A binder for this site must cover nonpolar side chains on a helical surface while accommodating the charged groups and exposed backbone around them. Burying hydrocarbon is favorable, but a polar group stripped of water needs a new partner. The target is a TfoX C-terminal domain-containing protein from Planctomycetota, and the sequence shown may be just one domain. Every structure here is computed, and every verdict on binding is a prediction from a modeled interface rather than a measurement.

Target sequence: MPDDCTPIAQLRNLGVACERDLNAVQIYTLGDIKELGIEKTFEVLMLGRIARGARHRNGGGTTFNAVYLYALYGAVHDIDWRAIPDVKKSRFKELTARMRKEHGS

Starting binder: MRRRRRRRRLSRRRRRRILRFFEEMYRYFKRLAEERRAAAAAAGGASPPPPPPPPPEPGDSAVARTLRIIQRYREDYIAFLRQ

Predicted complex (target, then binder):
């Protein structure tokens, strides 16, 4: 099991692209994700992408993909994102639906 | 028929939603930081002094770093809208 100092790209389910996005909002390690919590980490990640996209992109939208939340949950619990509990999947789908309604295009 | 005044500009509704998102996240992390300071003060038995806010340093908590980056992004976005 990875320790709290483990960089994002070395976590299960996550890679260099996710690490780049999280580092842009100064989230660097598994311990940082645990301190913020999975849902708040995702919200900060999306806020950062929206903020950067609003300044540099022509009409591109930001998607609120629940699979990111599955991947984060699995990274924290060291399980494959496809195998997370169904109750968690449902909660994460509700969160992304709410975020699309409140903050989507 | 395309409307020229709308090309390349965020709609008023989208701008308001983005600002609300910044504000909601700022309030959340500000409250969390205050709760953690109160818990630390209760454990230590002394009022914490107001800390000088230096630049981000090694060892800053993720909560503290997130609060600062959200405020910076909000300021940058407001400056962008004024262009």
């Amino acid at each position: 099991m990875p320790d709290d100092c483990t960089p994002i790209a070395q976590l299960r389910n996550l890679g260099v692209a996710c690490e780049r996005d999280l580092n842009a909002v100064q989230i660097y390690t598994l311990g940082d994700i645990k301190e913020l919590g999975i849902e708040k980490t995702f919200e900060v990640l999306m806020l950062g992408r929206i903020a950067r996209g609003a300044r540099h992109r022509n009409g591109g939208g930001t998607t609120f993909n629940a699979v990111y939340l599955y991947a984060l949950y699995g990274a924290v619990h060291d399980i494959d994102w496809r195998a997370i509990p169904d109750v968690k999947k449902s909660r994460f789908k509700e969160l992304t639906a709410r975020m699309r309604k409140e903050h989507g295009s | 028929m395309r409307r020229r005044r709308r090309r390349r500009r965020l709609s008023r509704r989208r701008r308001r939603r983005i600002l609300r998102f910044f504000e909601e996240m700022y309030r959340y992390f500000k409250r969390l930081a205050e709760e953690r300071r109160a818990a630390a003060a209760a454990a230590g038995g002394a009022s914490p002094p107001p800390p000088p806010p230096p630049p981000p340093e090694p060892g800053d908590s993720a909560v503290a770093r997130t609060l600062r980056i959200i405020q910076r992004y909000r300021e940058d976005y407001i400056a962008f809208l004024r262009q």

The starting binder meets the target through its second and third helices. Each mutant is built from, and compared with, the best design so far, called the incumbent. Changes always refer to binder positions.

The first mutant is R17Y+E24R+R65K. In helix 2, Arg17 hydrogen-bonds to the backbone of target Gly104, and Glu24 lies near the like-charged target Glu102. In helix 3, Arg65 touches target Gln26 and Tyr28 and pairs with Asp32. The result is a large predicted loss. Arg24 gains salt bridges to target Glu43 and Glu102, but Tyr17 lacks the backbone bond and Lys65 only grazes target Gln26. The improved charge pairing apparently cannot offset what is given up.

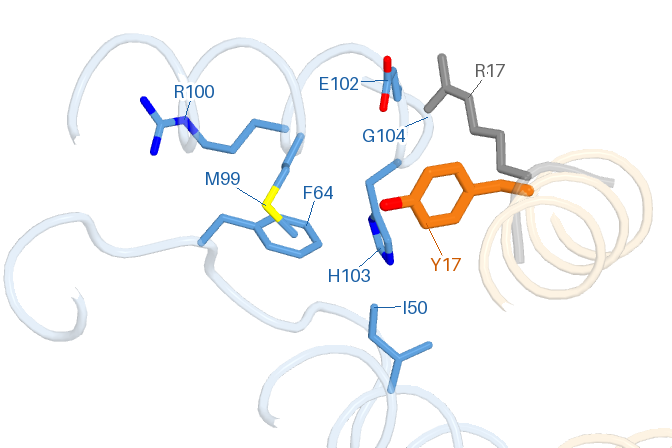
R17Y is shown with the old side chain in gray, the new one in orange, and target residues including Glu102, His103 and Gly104 in blue. In every panel, a dashed line is a polar contact in that particular model; a bond that most other predictions lack is treated as absent in the text.

I18L+F29W alters helix 2, where Ile18 rests on target Ile50 and Phe29 lies against target Leu36, Lys40 and Val44. It is predicted to be strongly deleterious. No reliable bound arrangement emerges. Tryptophan may be too bulky here, although the reshaped side chain at position 18 could also matter.

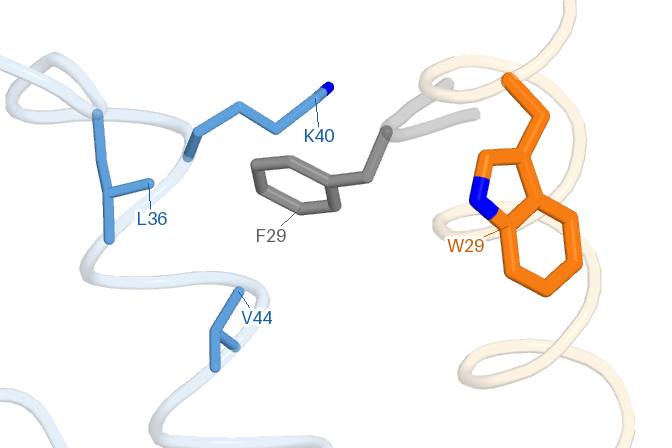
F29W is laid onto the incumbent's pose beside target Leu36, Lys40 and Val44.

In R6Y+Y73L, Arg6 of helix 1 has no steady partner, while Tyr73 of helix 3 touches target Val25, Gly48 and Ala51 and bonds to the Ala24 backbone. The pair is predicted to be beneficial and is carried forward. Leu73 keeps only the contact with target Ala51, and Tyr6 finds no steady partner, so the contacts do not explain the gain.

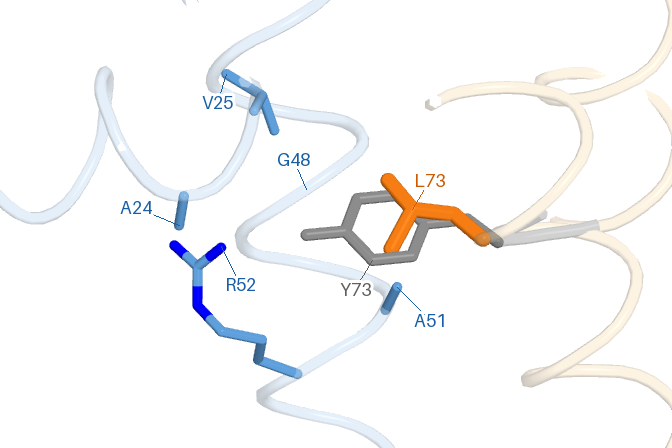
Y73L appears with target Ala24, Val25, Gly48 and Ala51.

F21N+Y28N replaces aromatic rings in helix 2 with small amides. Phe21 sits among target Glu43, Leu47, Ile50, Met99 and His103, and binder Tyr28 leans on target Lys40. A large predicted loss follows, and the binder's placement becomes uncertain. Asparagine is probably too short and polar to cover the surface beneath these rings.

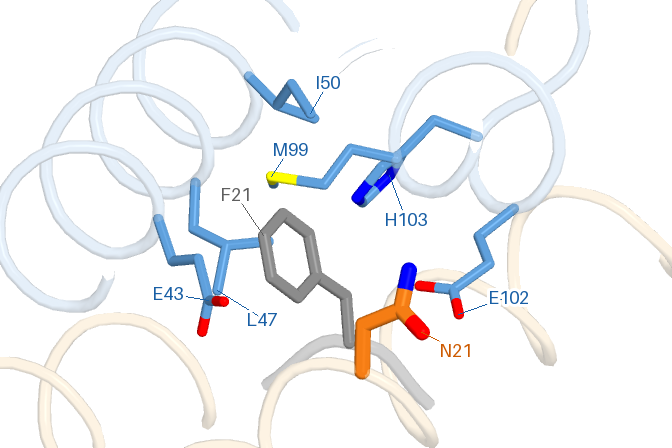
F21N is shown among target Glu43, Leu47, Ile50, Met99 and His103.

Next comes F22I+T66V. Phe22 in helix 2 touches target Leu47, and Thr66 in helix 3 touches target Val44. This mutant yields a predicted gain and becomes the incumbent. Ile22 retains its partner, while Val66 also reaches target Ile27 and Leu36. Binder Arg14 and Arg17 gain bonds to the target backbone. Exchanging threonine's hydroxyl for a methyl plausibly suits these nonpolar neighbors, though neither change is tested alone.

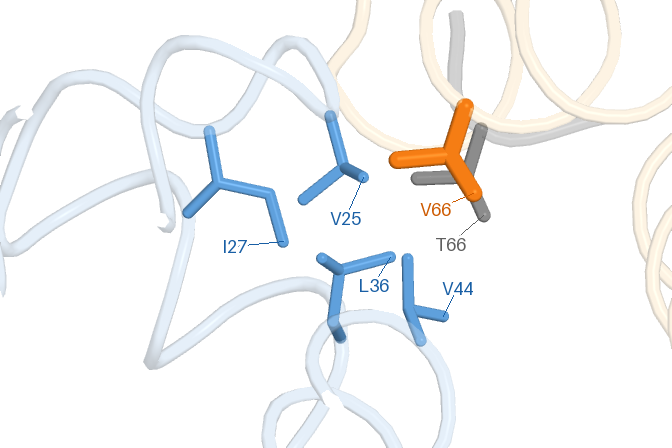
T66V appears beside target Val25, Ile27, Leu36 and Val44.

A62T+V63Q alters the start of helix 3. Both original residues hydrogen-bond through their backbones to target Glu35, and Ala62 also fits against target Asp32 and Leu36. The predicted loss is large, with no dependable model of the complex. Bigger side chains may prevent the close approach that those backbone bonds require.

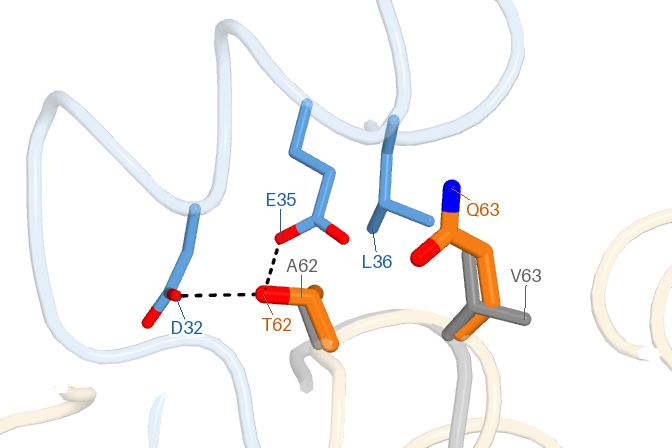
A62T+V63Q is shown with target Asp32, Glu35 and Leu36.

R14N+A62E+F80L changes the same alanine, along with Arg14 in helix 2, which bonds to the backbone of target His103 and Gly104, and Phe80 in helix 3, which touches target Ala54 and Arg55. The combination is predicted to be strongly deleterious and cannot be placed with confidence. Glutamate would bring bulk and negative charge beside target Asp32 and Glu35, a plausible cause that is not isolated here.

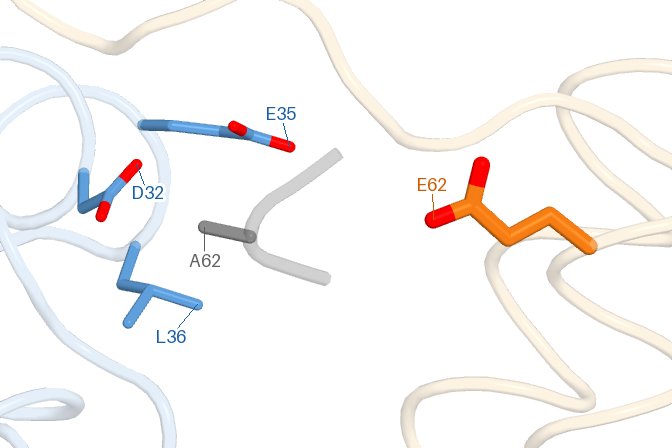
A62E is laid onto the incumbent's pose near target Asp32, Glu35 and Leu36.

I22L+R36E concerns helix 2, where Ile22 touches target Leu47 and Arg36 forms a salt bridge with target Glu35. The outcome is a predicted loss. Leu22 preserves its contact, but Glu36 now faces another acid, and binder Leu10 and Arg14 lose contacts elsewhere. Turning attraction into repulsion is the likeliest explanation.

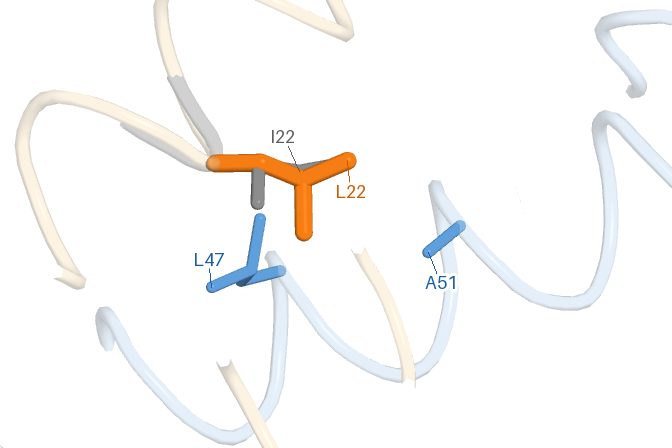
I22L appears with target Leu47 and Ala51.

R14H+I70V+L73M replaces the backbone-binding Arg14 together with Ile70 and Leu73 of helix 3, which touch target Leu47 and Ala51 respectively. It is predicted to be neutral, so the incumbent stays. His14 only brushes the target, Val70 keeps its partner, and Met73 spans target Leu47 and Ala51. Either the bonds from Arg14 matter little or the added packing compensates.

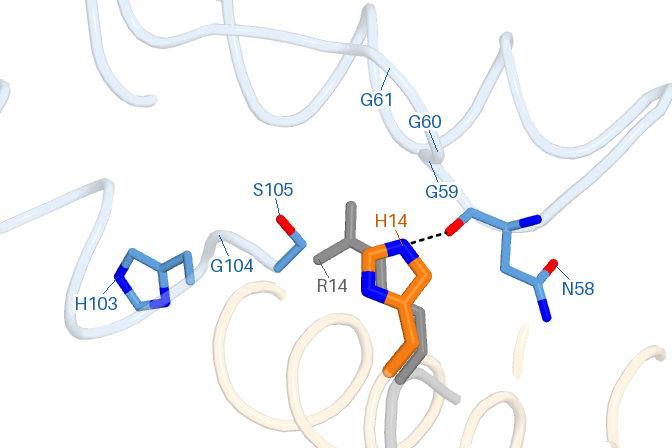
R14H is shown near target Gly59, Gly60, His103, Gly104 and Ser105.

In R17H+S61K, the original Arg17 bonds to the backbone of target Lys101, Glu102 and Gly104, while the binder's loop residue Ser61 scarcely reaches target Glu35. A large loss is predicted, and no clear binding geometry remains. Histidine probably cannot match arginine's reach and hydrogen-bond donors at the end of the target helix, though Lys61 may share responsibility.

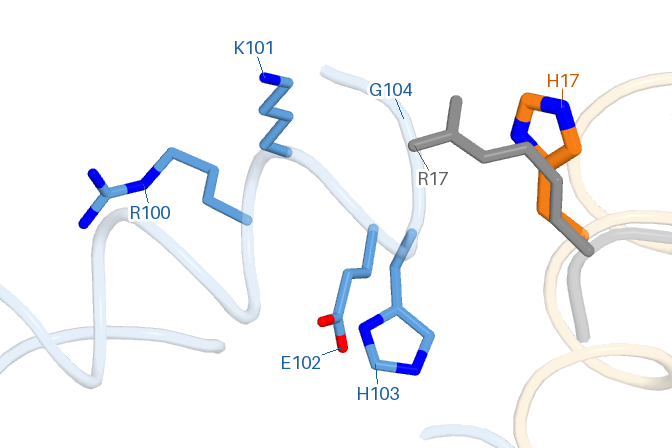
R17H appears beside target Lys101, Glu102, His103 and Gly104.

L10Q+F29L+L73V changes a loop leucine that touches target Ala54 and Gly59, the ring over target Leu36, Lys40 and Val44, and the leucine on target Ala51. This set is predicted to be deleterious. Gln10 has no steady contact, Leu29 and Val73 make only glancing ones, and binder Arg14 and Arg17 lose bonds to the target backbone. Thinner packing at several places probably adds up.

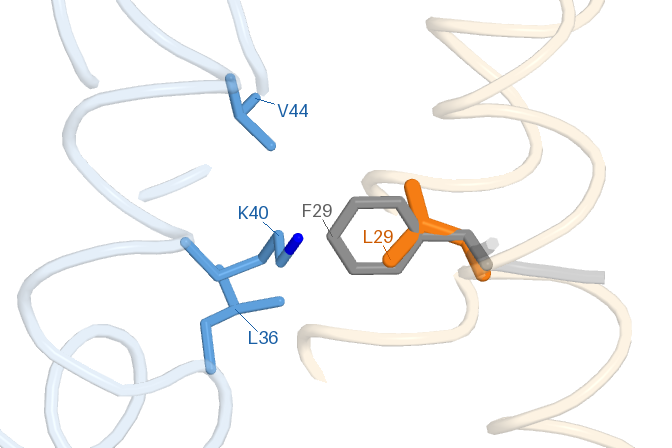
F29L is shown with target Leu36, Lys40 and Val44.

R7W+P48A+I69W involves Arg7 in helix 1 and Pro48 in a loop, neither with a steady partner, and Ile69 in helix 3, which touches target Val25 and Gln26. A predicted gain makes this the new incumbent. Trp69 extends the packing to target Leu47 and Gly48 and bonds to the Ala24 backbone. Trp7 bonds to the backbone of target Ala51, and binder Tyr6 now meets target Arg52 and Gly53, while Ala48 of the binder makes no steady contact. An indole offers both a broad face and an NH donor, so either tryptophan could contribute.

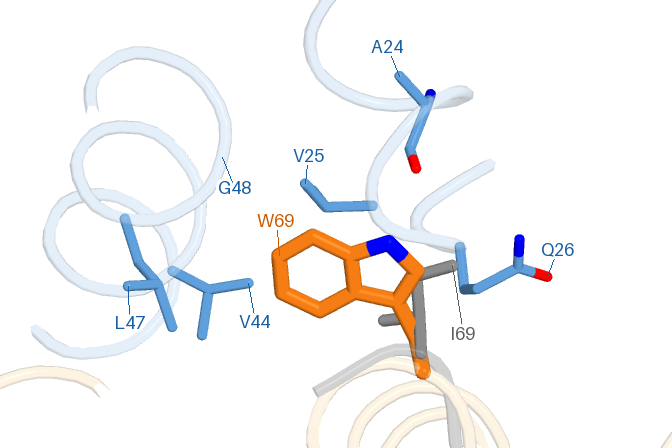
I69W appears among target Ala24, Val25, Gln26, Leu47 and Gly48.

R65N+W69F exchanges that helix 3 tryptophan and nearby Arg65, which bonds to the backbone of target Gln26 and pairs with Asp32. The prediction is neutral, and neither change is kept. Asn65 hardly touches target Gln26 and Phe69 covers just target Val25 and Gln26, while binder Val66 and Ile70 gain packing. The lost polar bonds seem dispensable in this setting, perhaps because that packing compensates.

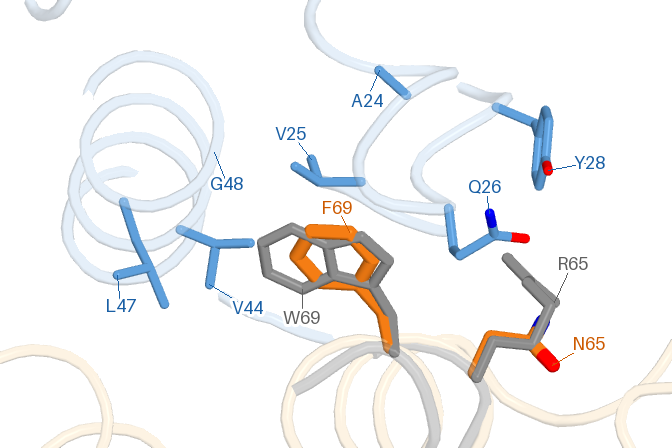
R65N+W69F is shown with target Ala24, Val25, Gln26 and Tyr28.

M25I+F29H alters the middle of helix 2, where Met25 lies on target Glu43, Val44 and Leu47, and Phe29 on target Leu36, Lys40 and Val44. It too is predicted to be neutral, leaving the incumbent in place. Ile25 loses target Val44 and His29 makes only light contact. New packing by binder Phe21, Ile22 and Val66 may balance the account.

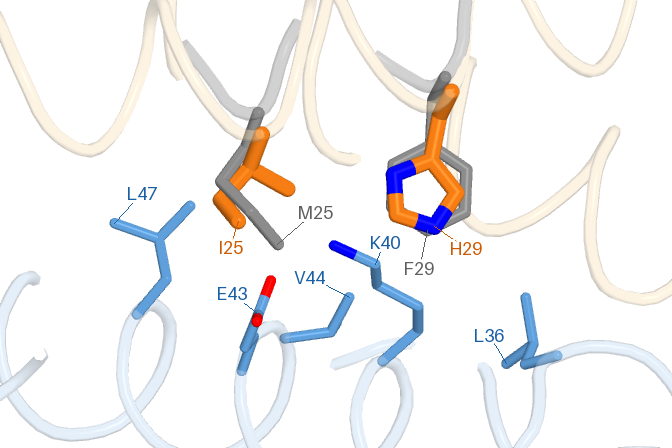
M25I+F29H appears with target Leu36, Lys40, Glu43, Val44 and Leu47.

In R3E+F21Y, Arg3 of helix 1 touches target Arg52, and Phe21 sits among target Met46, Leu47, Ile50, Met99 and His103. Neither gain nor loss is predicted, and the incumbent stands. Glu3 keeps the same partner. Tyr21 preserves most of the ring's packing and bonds to the backbone of target Glu43 and Leu47, while binder Trp69 loses its hydrogen bond. Retaining the ring likely explains the tolerance.

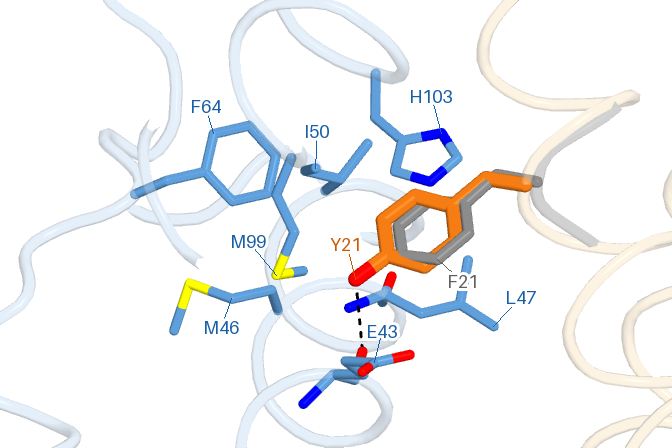
F21Y is shown among target Glu43, Met46, Leu47, Ile50, Phe64 and His103.

A62I+V63L+R65H returns to the start of helix 3, where the backbones of Ala62 and Val63 engage target Glu35 and Arg65 pairs with target Asp32. The mutant is predicted to be strongly deleterious, with no trustworthy placement. Crowding at position 62 would fit the threonine and glutamate mutants as well, although each carries other changes.

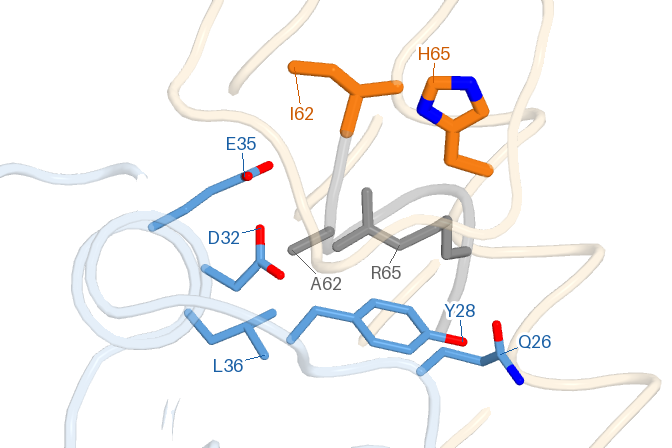
A62I+R65H is laid onto the incumbent's pose beside target Gln26, Tyr28, Asp32, Glu35 and Leu36.

Y6T+R65Y replaces Tyr6, now resting on target Ala51, Arg52 and Gly53, and Arg65, which meets target Gln26, Tyr28 and Asp32. It brings a large predicted loss, and the complex is too uncertain to assign contacts. Since asparagine is tolerated at position 65, a missing salt bridge alone is an unlikely cause. Removing the ring at position 6 or fitting one at 65 may be responsible.

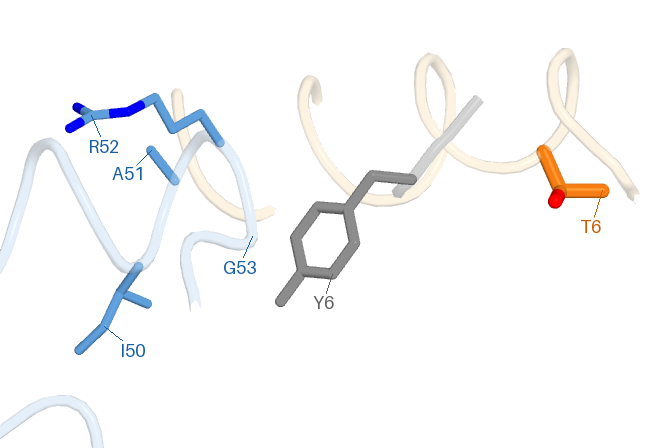
Y6T is laid onto the incumbent's pose near target Ile50, Ala51, Arg52 and Gly53.

F21V+Y28Q replaces the ring on the patch around target Leu47 and Ile50 and the ring against target Lys40. The pair is predicted to be deleterious. Gln28 hydrogen-bonds to target Lys40, but Val21 reaches only target His103, and binder Arg17 loses bonds to the target backbone. Valine is nonpolar yet probably too small to span the patch.

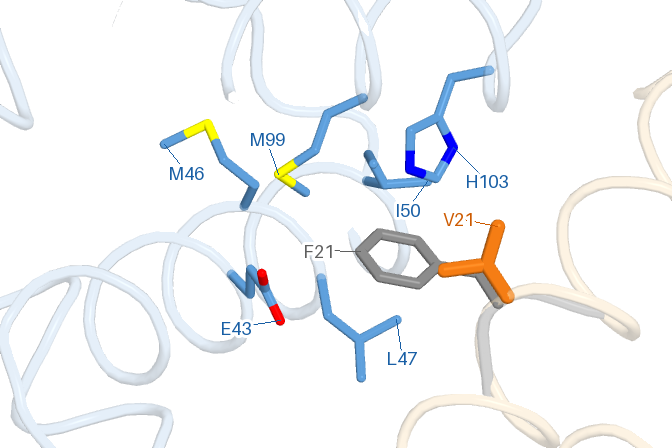
F21V appears with target Met46, Leu47, Ile50, Met99 and His103.

The best design overall carries R6Y+R7W+F22I+P48A+T66V+I69W+Y73L. It shows a large predicted gain over the start, and its interface is modeled with confidence.

Final binder: MRRRRYWRRLSRRRRRRILRFIEEMYRYFKRLAEERRAAAAAAGGASAPPPPPPPPEPGDSAVARVLRWIQRLREDYIAFLRQ

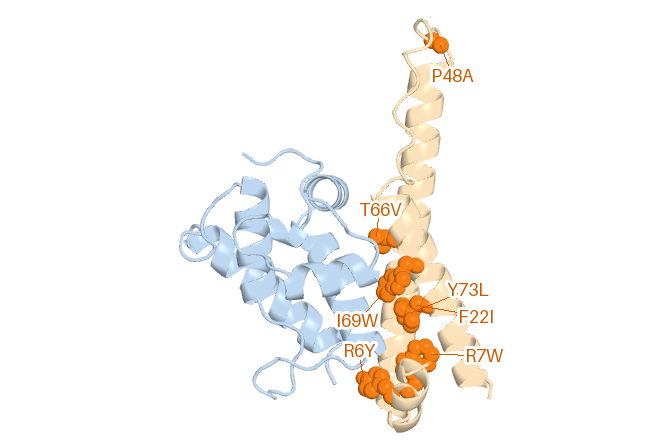
The final complex shows the target in pale blue and the binder in pale orange, with side chains that differ from the start as orange spheres.

The predictions favor a binder that covers the target's nonpolar surface around Val44, Leu47 and Ile50 and bonds to exposed backbone at its edges. Because every mutant combines changes, the preferences at single positions remain inferences. In helix 2, they point to phenylalanine or tyrosine at 21, supported by nonpolar packing from 25 and rings at 28 and 29, with arginine at 17 for the target backbone and at 36 for target Glu35. In helix 3, they favor alanine at 62, valine at 63 and 66, an aromatic side chain at 69, and leucine or methionine at 73. Aromatic residues at 6 and 7 extend the modeled interface to target Ala51 through Gly53.

The predictions disfavor enlarging position 62, placing an acid beside target Glu35, replacing Arg17, or removing the rings at 21 and 28 together. Tryptophan and leucine at 29 appear only in mutants with predicted losses, whereas histidine is tolerated. Binder Arg14 and Arg65 can each be replaced in at least one setting without predicted cost, so a well-formed polar contact in a model need not be essential.